# A nanobody against the helical face of FliT

A lone histidine, able both to pack with its ring and to form hydrogen bonds, sits among charged and hydrophobic side chains on the helical surface of the target, the flagellar protein FliT from *Spongiibacter*.

Target sequence: MSIMNFRYQDVMSPRQRELKSLLDLSEQVLSFAELGDWGSAVKLQRHRRASMEEFFAQGCSAGESEQVASVIKYILDIDQQVSDVLYGYRNKLVQESGLASRNIRQLDNYISNSL

Starting nanobody: QVQLQESGGGLVQPGGSLRLSCAASGDSIIINSAGWYRQAPGHQRELVAVKLPDGDEIYTESVKGRFTISRDNARKMVYLQMNSLKPEDTAVYYCNAKIRGRGASSGGSSEYWGQGTQVTVSS

In silico complex, binder last:
């Protein structure tokens, strides 16, 4: 159940390694967002979305469903943190004159791909 | 069936270069995306570089301008050219790839990982 137990698990099945990769990608998107590198964040978020779709296309066995749900809940919390960074940054740009049209376009692109 | 094997790691001085290679083996495989991750002792694994199916490349900030990911689809090889190496680049480097079989009528790609290769940057 604990993300700490999952994150530091010594031995992982192939499915667990895929789930860990989704978590790792999500944390990296947040890192790019915190650095203000929205171009990289958008590209990586698209890749993670595709990877998530592939992961769930294989189905989820009864034995893994609780762990998968726990990790996905944590990923959604990371996504909320990215959203908070995004709207904070966008609001700051709007207040400071609104002249950074390229940055706003990149943020708007991220928002449209995150829905 | 599908296996990824890294090579090219080793000990190098700061400012040096290394080229990591990753060989994908298996019958009739197609590499969809490929990347490199690294993990230093006591740290979480982090993305280093990924090459997407559309040709886009993503690098973590600390390696931009110094590392280059590439691939040879005919030979099923993925490479990481590492230049201007620094002590903080010391880690085990893992090859990662999304791979599908030729008869992928059953679905999309699956993810595979190599065993890792040690890179040590030290005087």
């Amino acid at each position: 159940m604990s993300i700490m137990n999952f994150r530091y698990q010594d031995v992982m099945s192939p499915r667990q390694r895929e789930l860990k990769s989704l978590l790792d990608l999500s944390e990296q998107v947040l890192s790019f967002a915190e650095l203000g590198d929205w171009g990289s964040a958008v590209k990586l978020q698209r890749h993670r979305r595709a990877s998530m779709e592939e992961f769930f296309a294989q189905g989820c066995s009864a034995g893994e469903s609780e762990q998968v749900a726990s990790v996905i809940k944590y990923i959604l919390d990371i996504d909320q943190q990215v959203s908070d960074v995004l709207y904070g940054y966008r609001n700051k740009l709007v207040q400071e004159s609104g002249l950074a049209s390229r940055n706003i376009r990149q943020l708007d692109n991220y928002i449209s791909n995150s829905l | 069936q599908v296996q990824l094997q890294e090579s090219g790691g080793g000990l190098v001085q700061p400012g040096g270069s290394l080229r990591l290679s990753c060989a994908a083996s298996g019958d009739s495989i197609i590499i969809n995306s490929a990347g490199w991750y690294r993990q230093a002792p006591g740290h979480q694994r982090e993305l280093v570089a990924v090459k997407l199916p559309d040709g886009d490349e993503i690098y973590t900030e600390s390696v931009k301008g110094r590392f280059t990911i590439s691939r040879d689809n005919a030979r099923k090889m993925v490479y990481l050219q590492m230049n201007s190496l620094k002590p903080e680049d010391t880690a085990v480097y893992y090859c990662n790839a999304k791979i599908r079989g030729r008869g992928a009528s059953s679905g999309g790609s699956s993810e595979y990982w190599g065993q890792g290769t040690q890179v040590t940057v030290s005087s």

Nothing here is measured; every structure and outcome is predicted. Numbering runs sequentially along each chain, without an antibody scheme. Residues belong to the binder unless marked as the target's. Each variant builds on the running best, initially the starting nanobody.

## CDR2 and the hydrophobic patch

The first variant combines S33L, I58M and E111D. S33 in CDR1 grazes the target's histidine, H47; I58 in CDR2 rests against target F32, K43 and L44; and E111 in CDR3 hydrogen-bonds to target S21. Against the running best, this variant is predicted to bind far more weakly. It has no reliable placement, so contacts cannot identify the responsible swap.

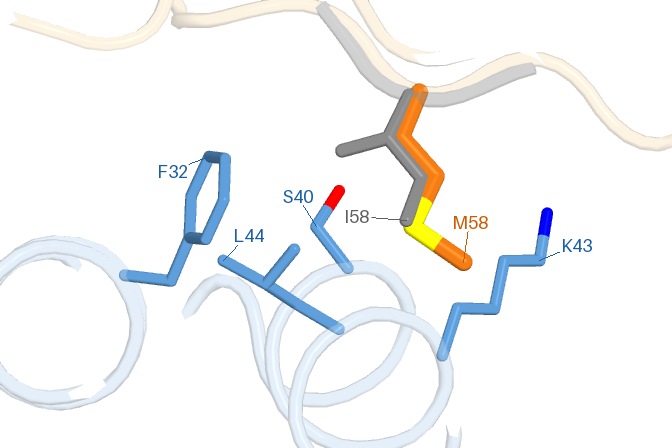
I58M, overlaid on the earlier pose beside target F32, S40, K43 and L44, with the old side chain gray, the new orange and the target blue. Each close-up shows one of several predicted models, with close polar atoms joined by dashes; a bond that most other predictions lack is treated as absent in the text.

Next come I58P, K98F and S110A. I58 covers the hydrophobic patch. In CDR3, K98 hydrogen-bonds to target S51 and pairs with target E54, while S110 lacks a steady partner. Predicted binding goes sharply downward. No dependable complex emerges; proline may distort CDR2, and phenylalanine cannot keep the salt bridge.

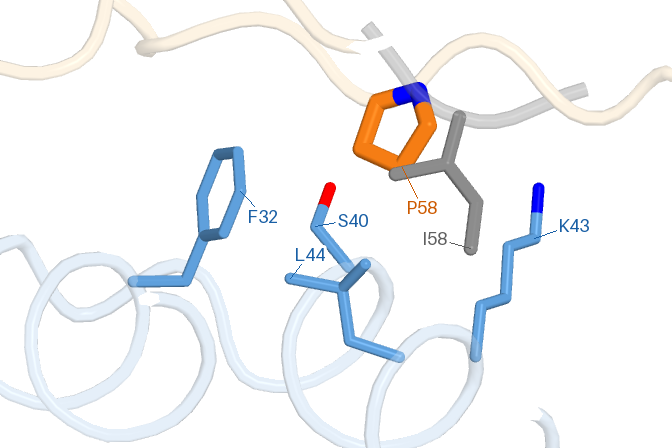
I58P beside target F32, S40, K43 and L44.

I58V, S106R and S109A alter the same patch contact and two CDR3 serines: S106 has no steady partner, and S109 brushes target E54. This variant is expected to bind more strongly, and it becomes the running best. V58 keeps isoleucine's contacts, A109 settles against target E54, and R106 grazes it. N32 gains a hydrogen bond to target E54, and V50 and L52 gain packing, though two framework contacts disappear. A closer fit around target E54 may explain the gain.

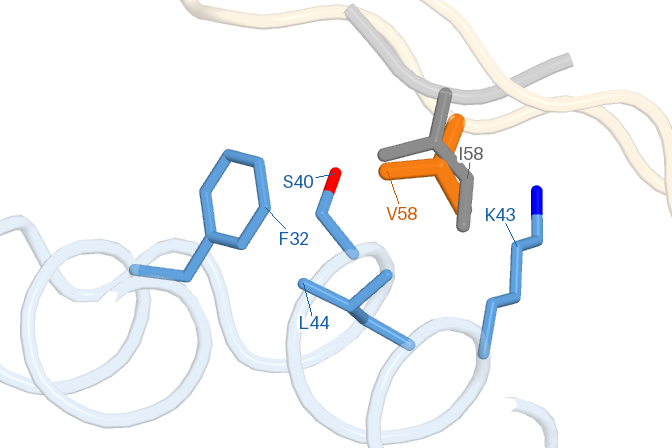
I58V beside target F32, S40, K43 and L44.

## CDR1 and CDR3 around target H47 and E54

N32D, G101Y and Y112W change the CDR1 asparagine bonded to target E54 and two CDR3 residues without steady contacts. Versus the running best, modelled binding is far weaker. The binder shifts and W112 meets target R17, while D32 and Y101 lack steady partners. Trading a hydrogen-bond donor for an acid near glutamate may be costly in this setting.

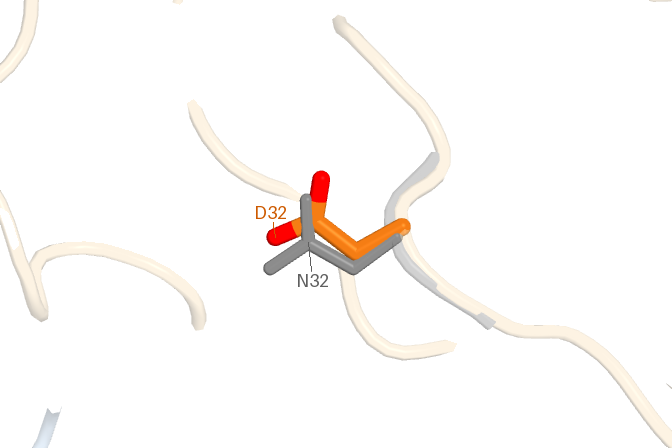
N32D, with the old binder overlaid on the new pose and no target residue near enough to draw.

N32D and Y112W now come with A104D, at another CDR3 position without steady contact; of the three, only N32 holds the target. The predicted direction is steeply downward. None of the new side chains finds a lasting partner, and A109 loses its packing on target E54. Two added acids may make that glutamate harder to approach.

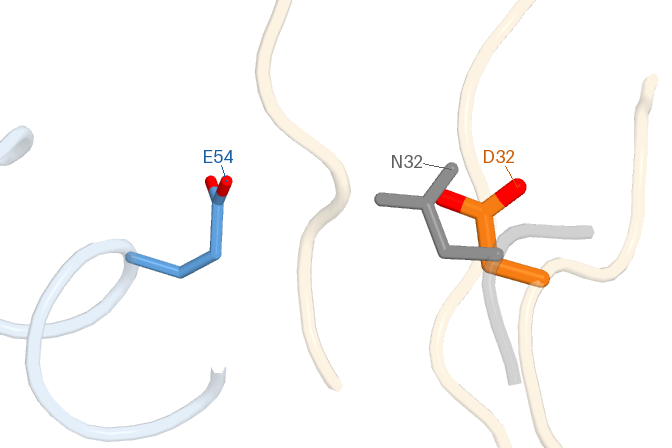
N32D beside target E54.

The next variant joins N32D and Y112W with K98T, replacing both the N32 bond to target E54 and the K98 links to target S51 and E54. It is predicted to bind more strongly, and all three swaps enter the running best. The binder shifts: D32 grazes target H47, T98 grazes target S21, and W112 lies against target R17. L47 and P53 gain packing on target F32 and H47 respectively, and the E57 backbone bonds to target K43, while some earlier packing is lost.

Shortening residue 98 may let this arrangement settle. However, the preceding variants carry G101Y or A104D, which could be harmful themselves, so K98T is not isolated.

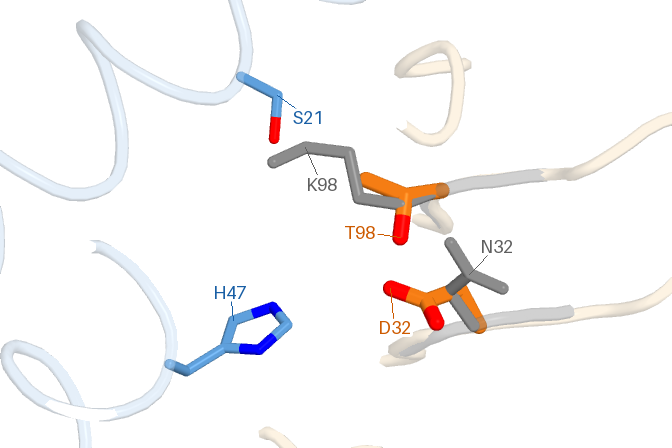
K98T and N32D beside target S21 and H47, with the old binder overlaid on the new pose.

V58I, T98E and R106S follow. V58 nestles among target F32, S40, K43 and L44, while T98 and R106 brush target S21 and Q58 respectively. Compared with the running best, predicted binding is much weaker. E98 hydrogen-bonds to target S21 and H47, but D32 now sits near target E54, and E111 loses a backbone bond to target R17. Charge repulsion and the cost of stripping water from glutamate may outweigh the new bonds.

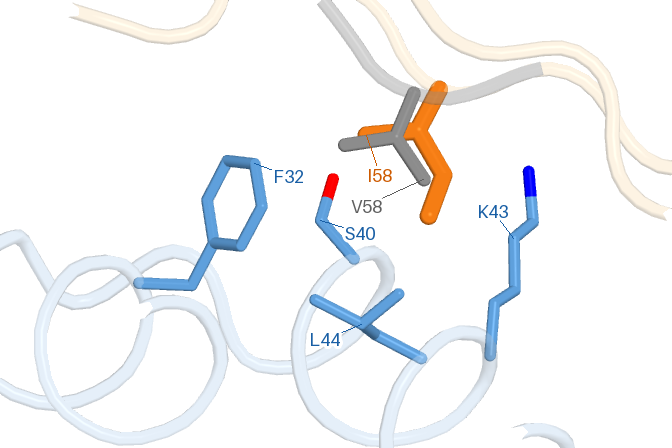
V58I beside target F32, S40, K43 and L44.

## The loops on target R17 and K43

D32L, S110E and E111Q span two loops. D32 skims target H47, and S110 bonds to the backbone of target P14 and leans on target R17. E111 holds target R17 through its backbone, forms a salt bridge with target K20, and touches target S21 and D24. Computed binding falls steeply. No credible placement remains, perhaps because the swaps disrupt this polar network.

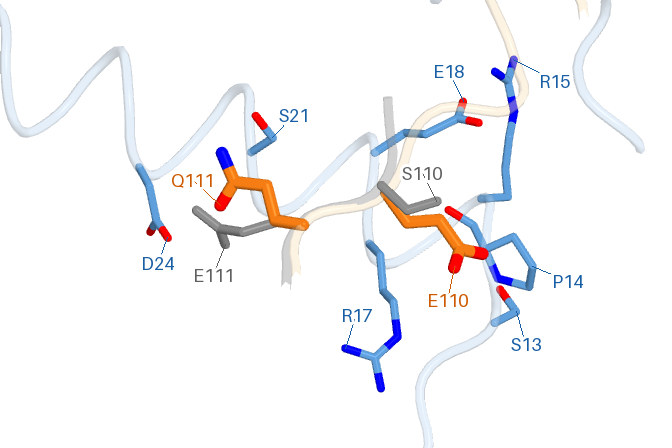
E111Q and S110E, overlaid on the earlier pose beside target P14, R17, E18, S21 and D24.

S33R, L52P and T98N replace light contacts from S33 to target H47 and T98 to target S21, plus the CDR2 leucine lying against target K43 and H47. This variant is expected to bind far more weakly. Its position is uncertain; proline could disturb the loop, or arginine could crowd the interface.

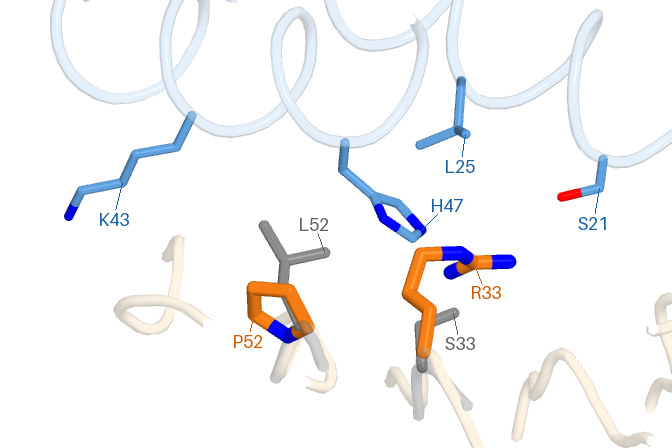
L52P and S33R, overlaid on the earlier pose beside target S21, L25, K43 and H47.

S33N, Y59W and S110A come next. S33 grazes target H47, Y59 in CDR2 skirts target F32, D37 and S40, and S110 holds target P14 and R17. This variant and the running best are predicted to bind about equally, so the swaps are not kept. A110 retains the packing but loses the hydrogen bond, while N33 and D32 both bond to target H47. These changes may cancel.

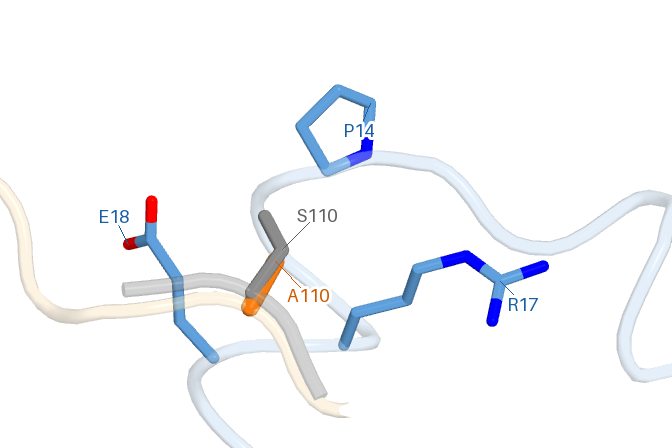
S110A beside target P14, R17 and E18.

R100K, S105G and R106K all lie in CDR3. R100 pairs with target E54, S105 has no steady partner, and R106 brushes target Q58. Predicted binding hardly moves, and the running best stays. K100 preserves the salt bridge, suggesting that either positive side chain serves. G105 and K106 make no lasting contact, and S110 loses its bond to target P14.

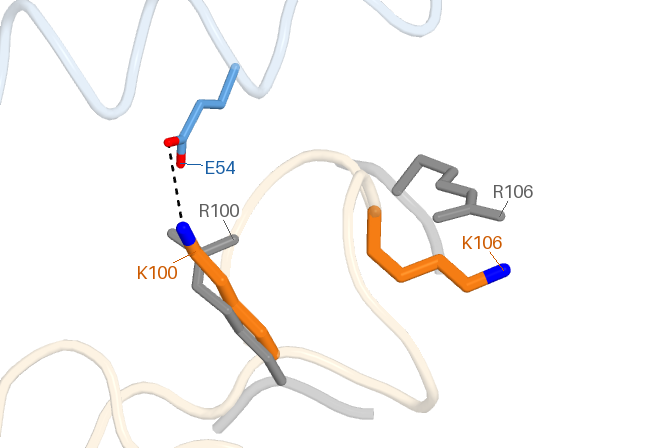
R100K and R106K with target E54.

L52P, D56N and R106M change two CDR2 residues resting on target K43, with L52 also on target H47, and the arginine grazing target Q58. Much weaker binding is expected. No reliable pose emerges. Proline at 52, which restricts the backbone and lacks an amide hydrogen, is again a suspect, though it is not tested alone.

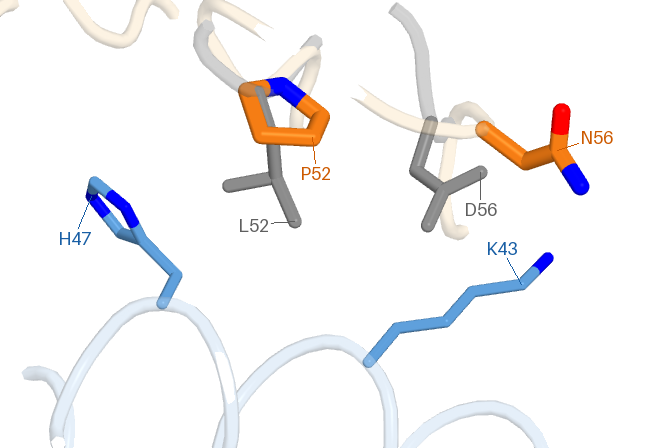
L52P and D56N, overlaid on the earlier pose beside target K43 and H47.

## CDR3 between the helices, with CDR2 alongside

G107Q, G108W and E111Y replace two glycines that skim target E54 and Q58, and the glutamate paired with target K20. Versus the running best, modelled binding is far weaker. Q107 and W108 engage target Q58, and Y111 hydrogen-bonds to target D24, but the salt bridges to target K20 and E54 vanish. The added contacts probably cannot repay lost charge pairing and glycine flexibility.

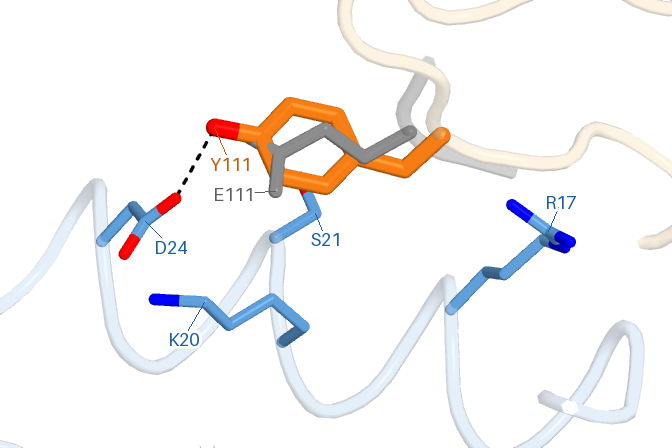
E111Y beside target R17, K20, S21 and D24.

Next are T98E, A109S and W112Y. T98 and A109 lightly touch the region around target S21, and W112 lies on target R17. The predicted direction is sharply downward. Y112 keeps that packing, S109 remains peripheral, and E98 again bonds to target S21 and H47. Both E98 variants fare poorly, suggesting that an acid is costly here despite its hydrogen bonds.

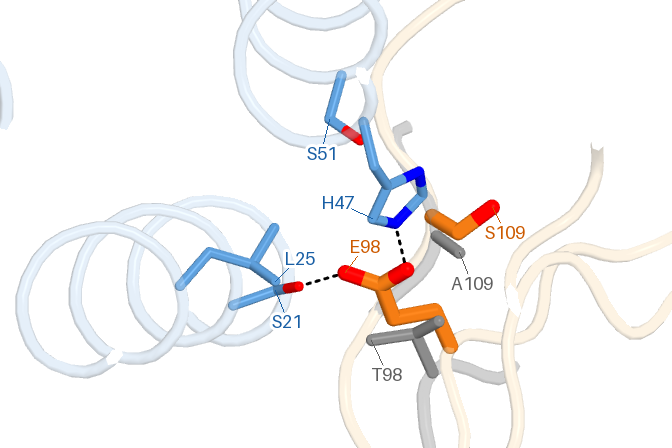
T98E and A109S beside target S21, L25, H47 and S51.

L52I, G107L and W112I alter the leucine on target K43 and H47, the glycine near target E54 and Q58, and the ring on target R17. This variant is expected to bind much more weakly. It cannot be placed with confidence. Leucine may crowd the glycine's space, or either isoleucine may fit poorly.

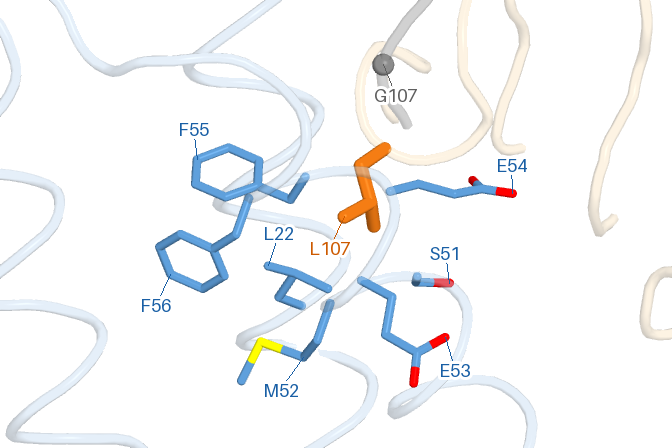
G107L, overlaid on the earlier pose beside target L22 and S51 through F56.

L52I returns with P53A and G107R. L52 and P53 both press on target H47, while G107 skims target E54 and Q58. Against the running best, predicted binding is far weaker, again without a trustworthy pose. This variant and the previous one share L52I and a larger residue 107, so those explanations cannot be separated.

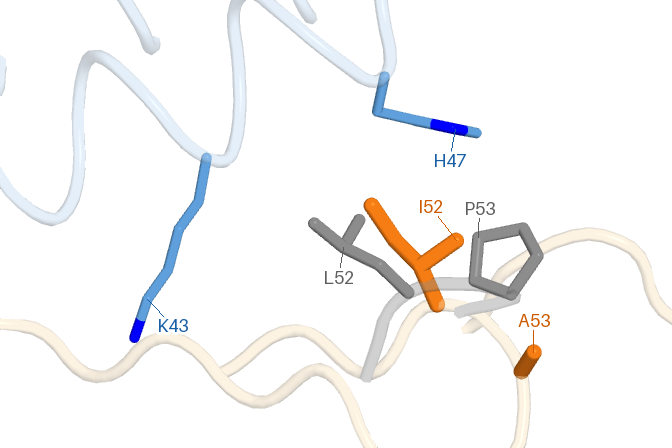
L52I and P53A, overlaid on the earlier pose beside target K43 and H47.

R100Q, S110L and E111Y replace the partners of target E54, P14 and K20, respectively. Computed binding drops steeply, and no dependable complex emerges. Removing two salt bridges together is a plausible cause.

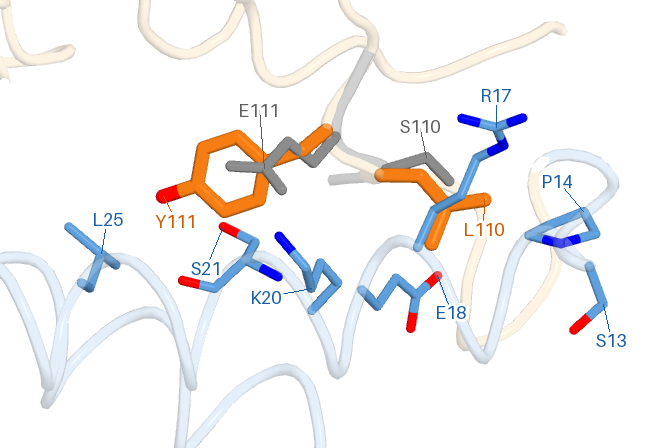
E111Y and S110L, overlaid on the earlier pose beside target P14, R17, E18, K20 and S21.

## The whole interface

The overall best carries I58V, S106R and S109A together with N32D, K98T and Y112W. It has a confidently modelled interface and is predicted to bind far better than the start.

Final sequence: QVQLQESGGGLVQPGGSLRLSCAASGDSIIIDSAGWYRQAPGHQRELVAVKLPDGDEVYTESVKGRFTISRDNARKMVYLQMNSLKPEDTAVYYCNATIRGRGASRGGASEWWGQGTQVTVSS

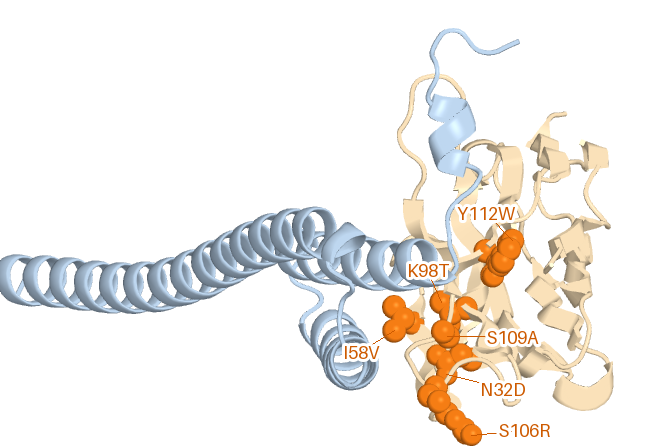
The final complex, with the target pale blue, the binder pale orange and side chains differing from the start as orange spheres.

In CDR2, the predictions favor compact hydrophobic packing: V58 on the patch around target F32 and L44, supported by framework L47, with L52 and P53 against target H47. In CDR3 they favor a positive residue at 100 for target E54, glutamate at 111 for target K20, and an aromatic ring at 112 against target R17. Framework K64 adds a salt bridge to target D37, and small, neutral threonine appears to suit position 98.

The predictions disfavor combinations that put proline at 52 or 58, glutamate at 98 or bulk at 107, or that replace L52 or E111. Because the swaps come in groups, each preference is an inference. Overall, the predictions favor preserving loop shape and the final design's charge pairs over simply adding hydrogen bonds.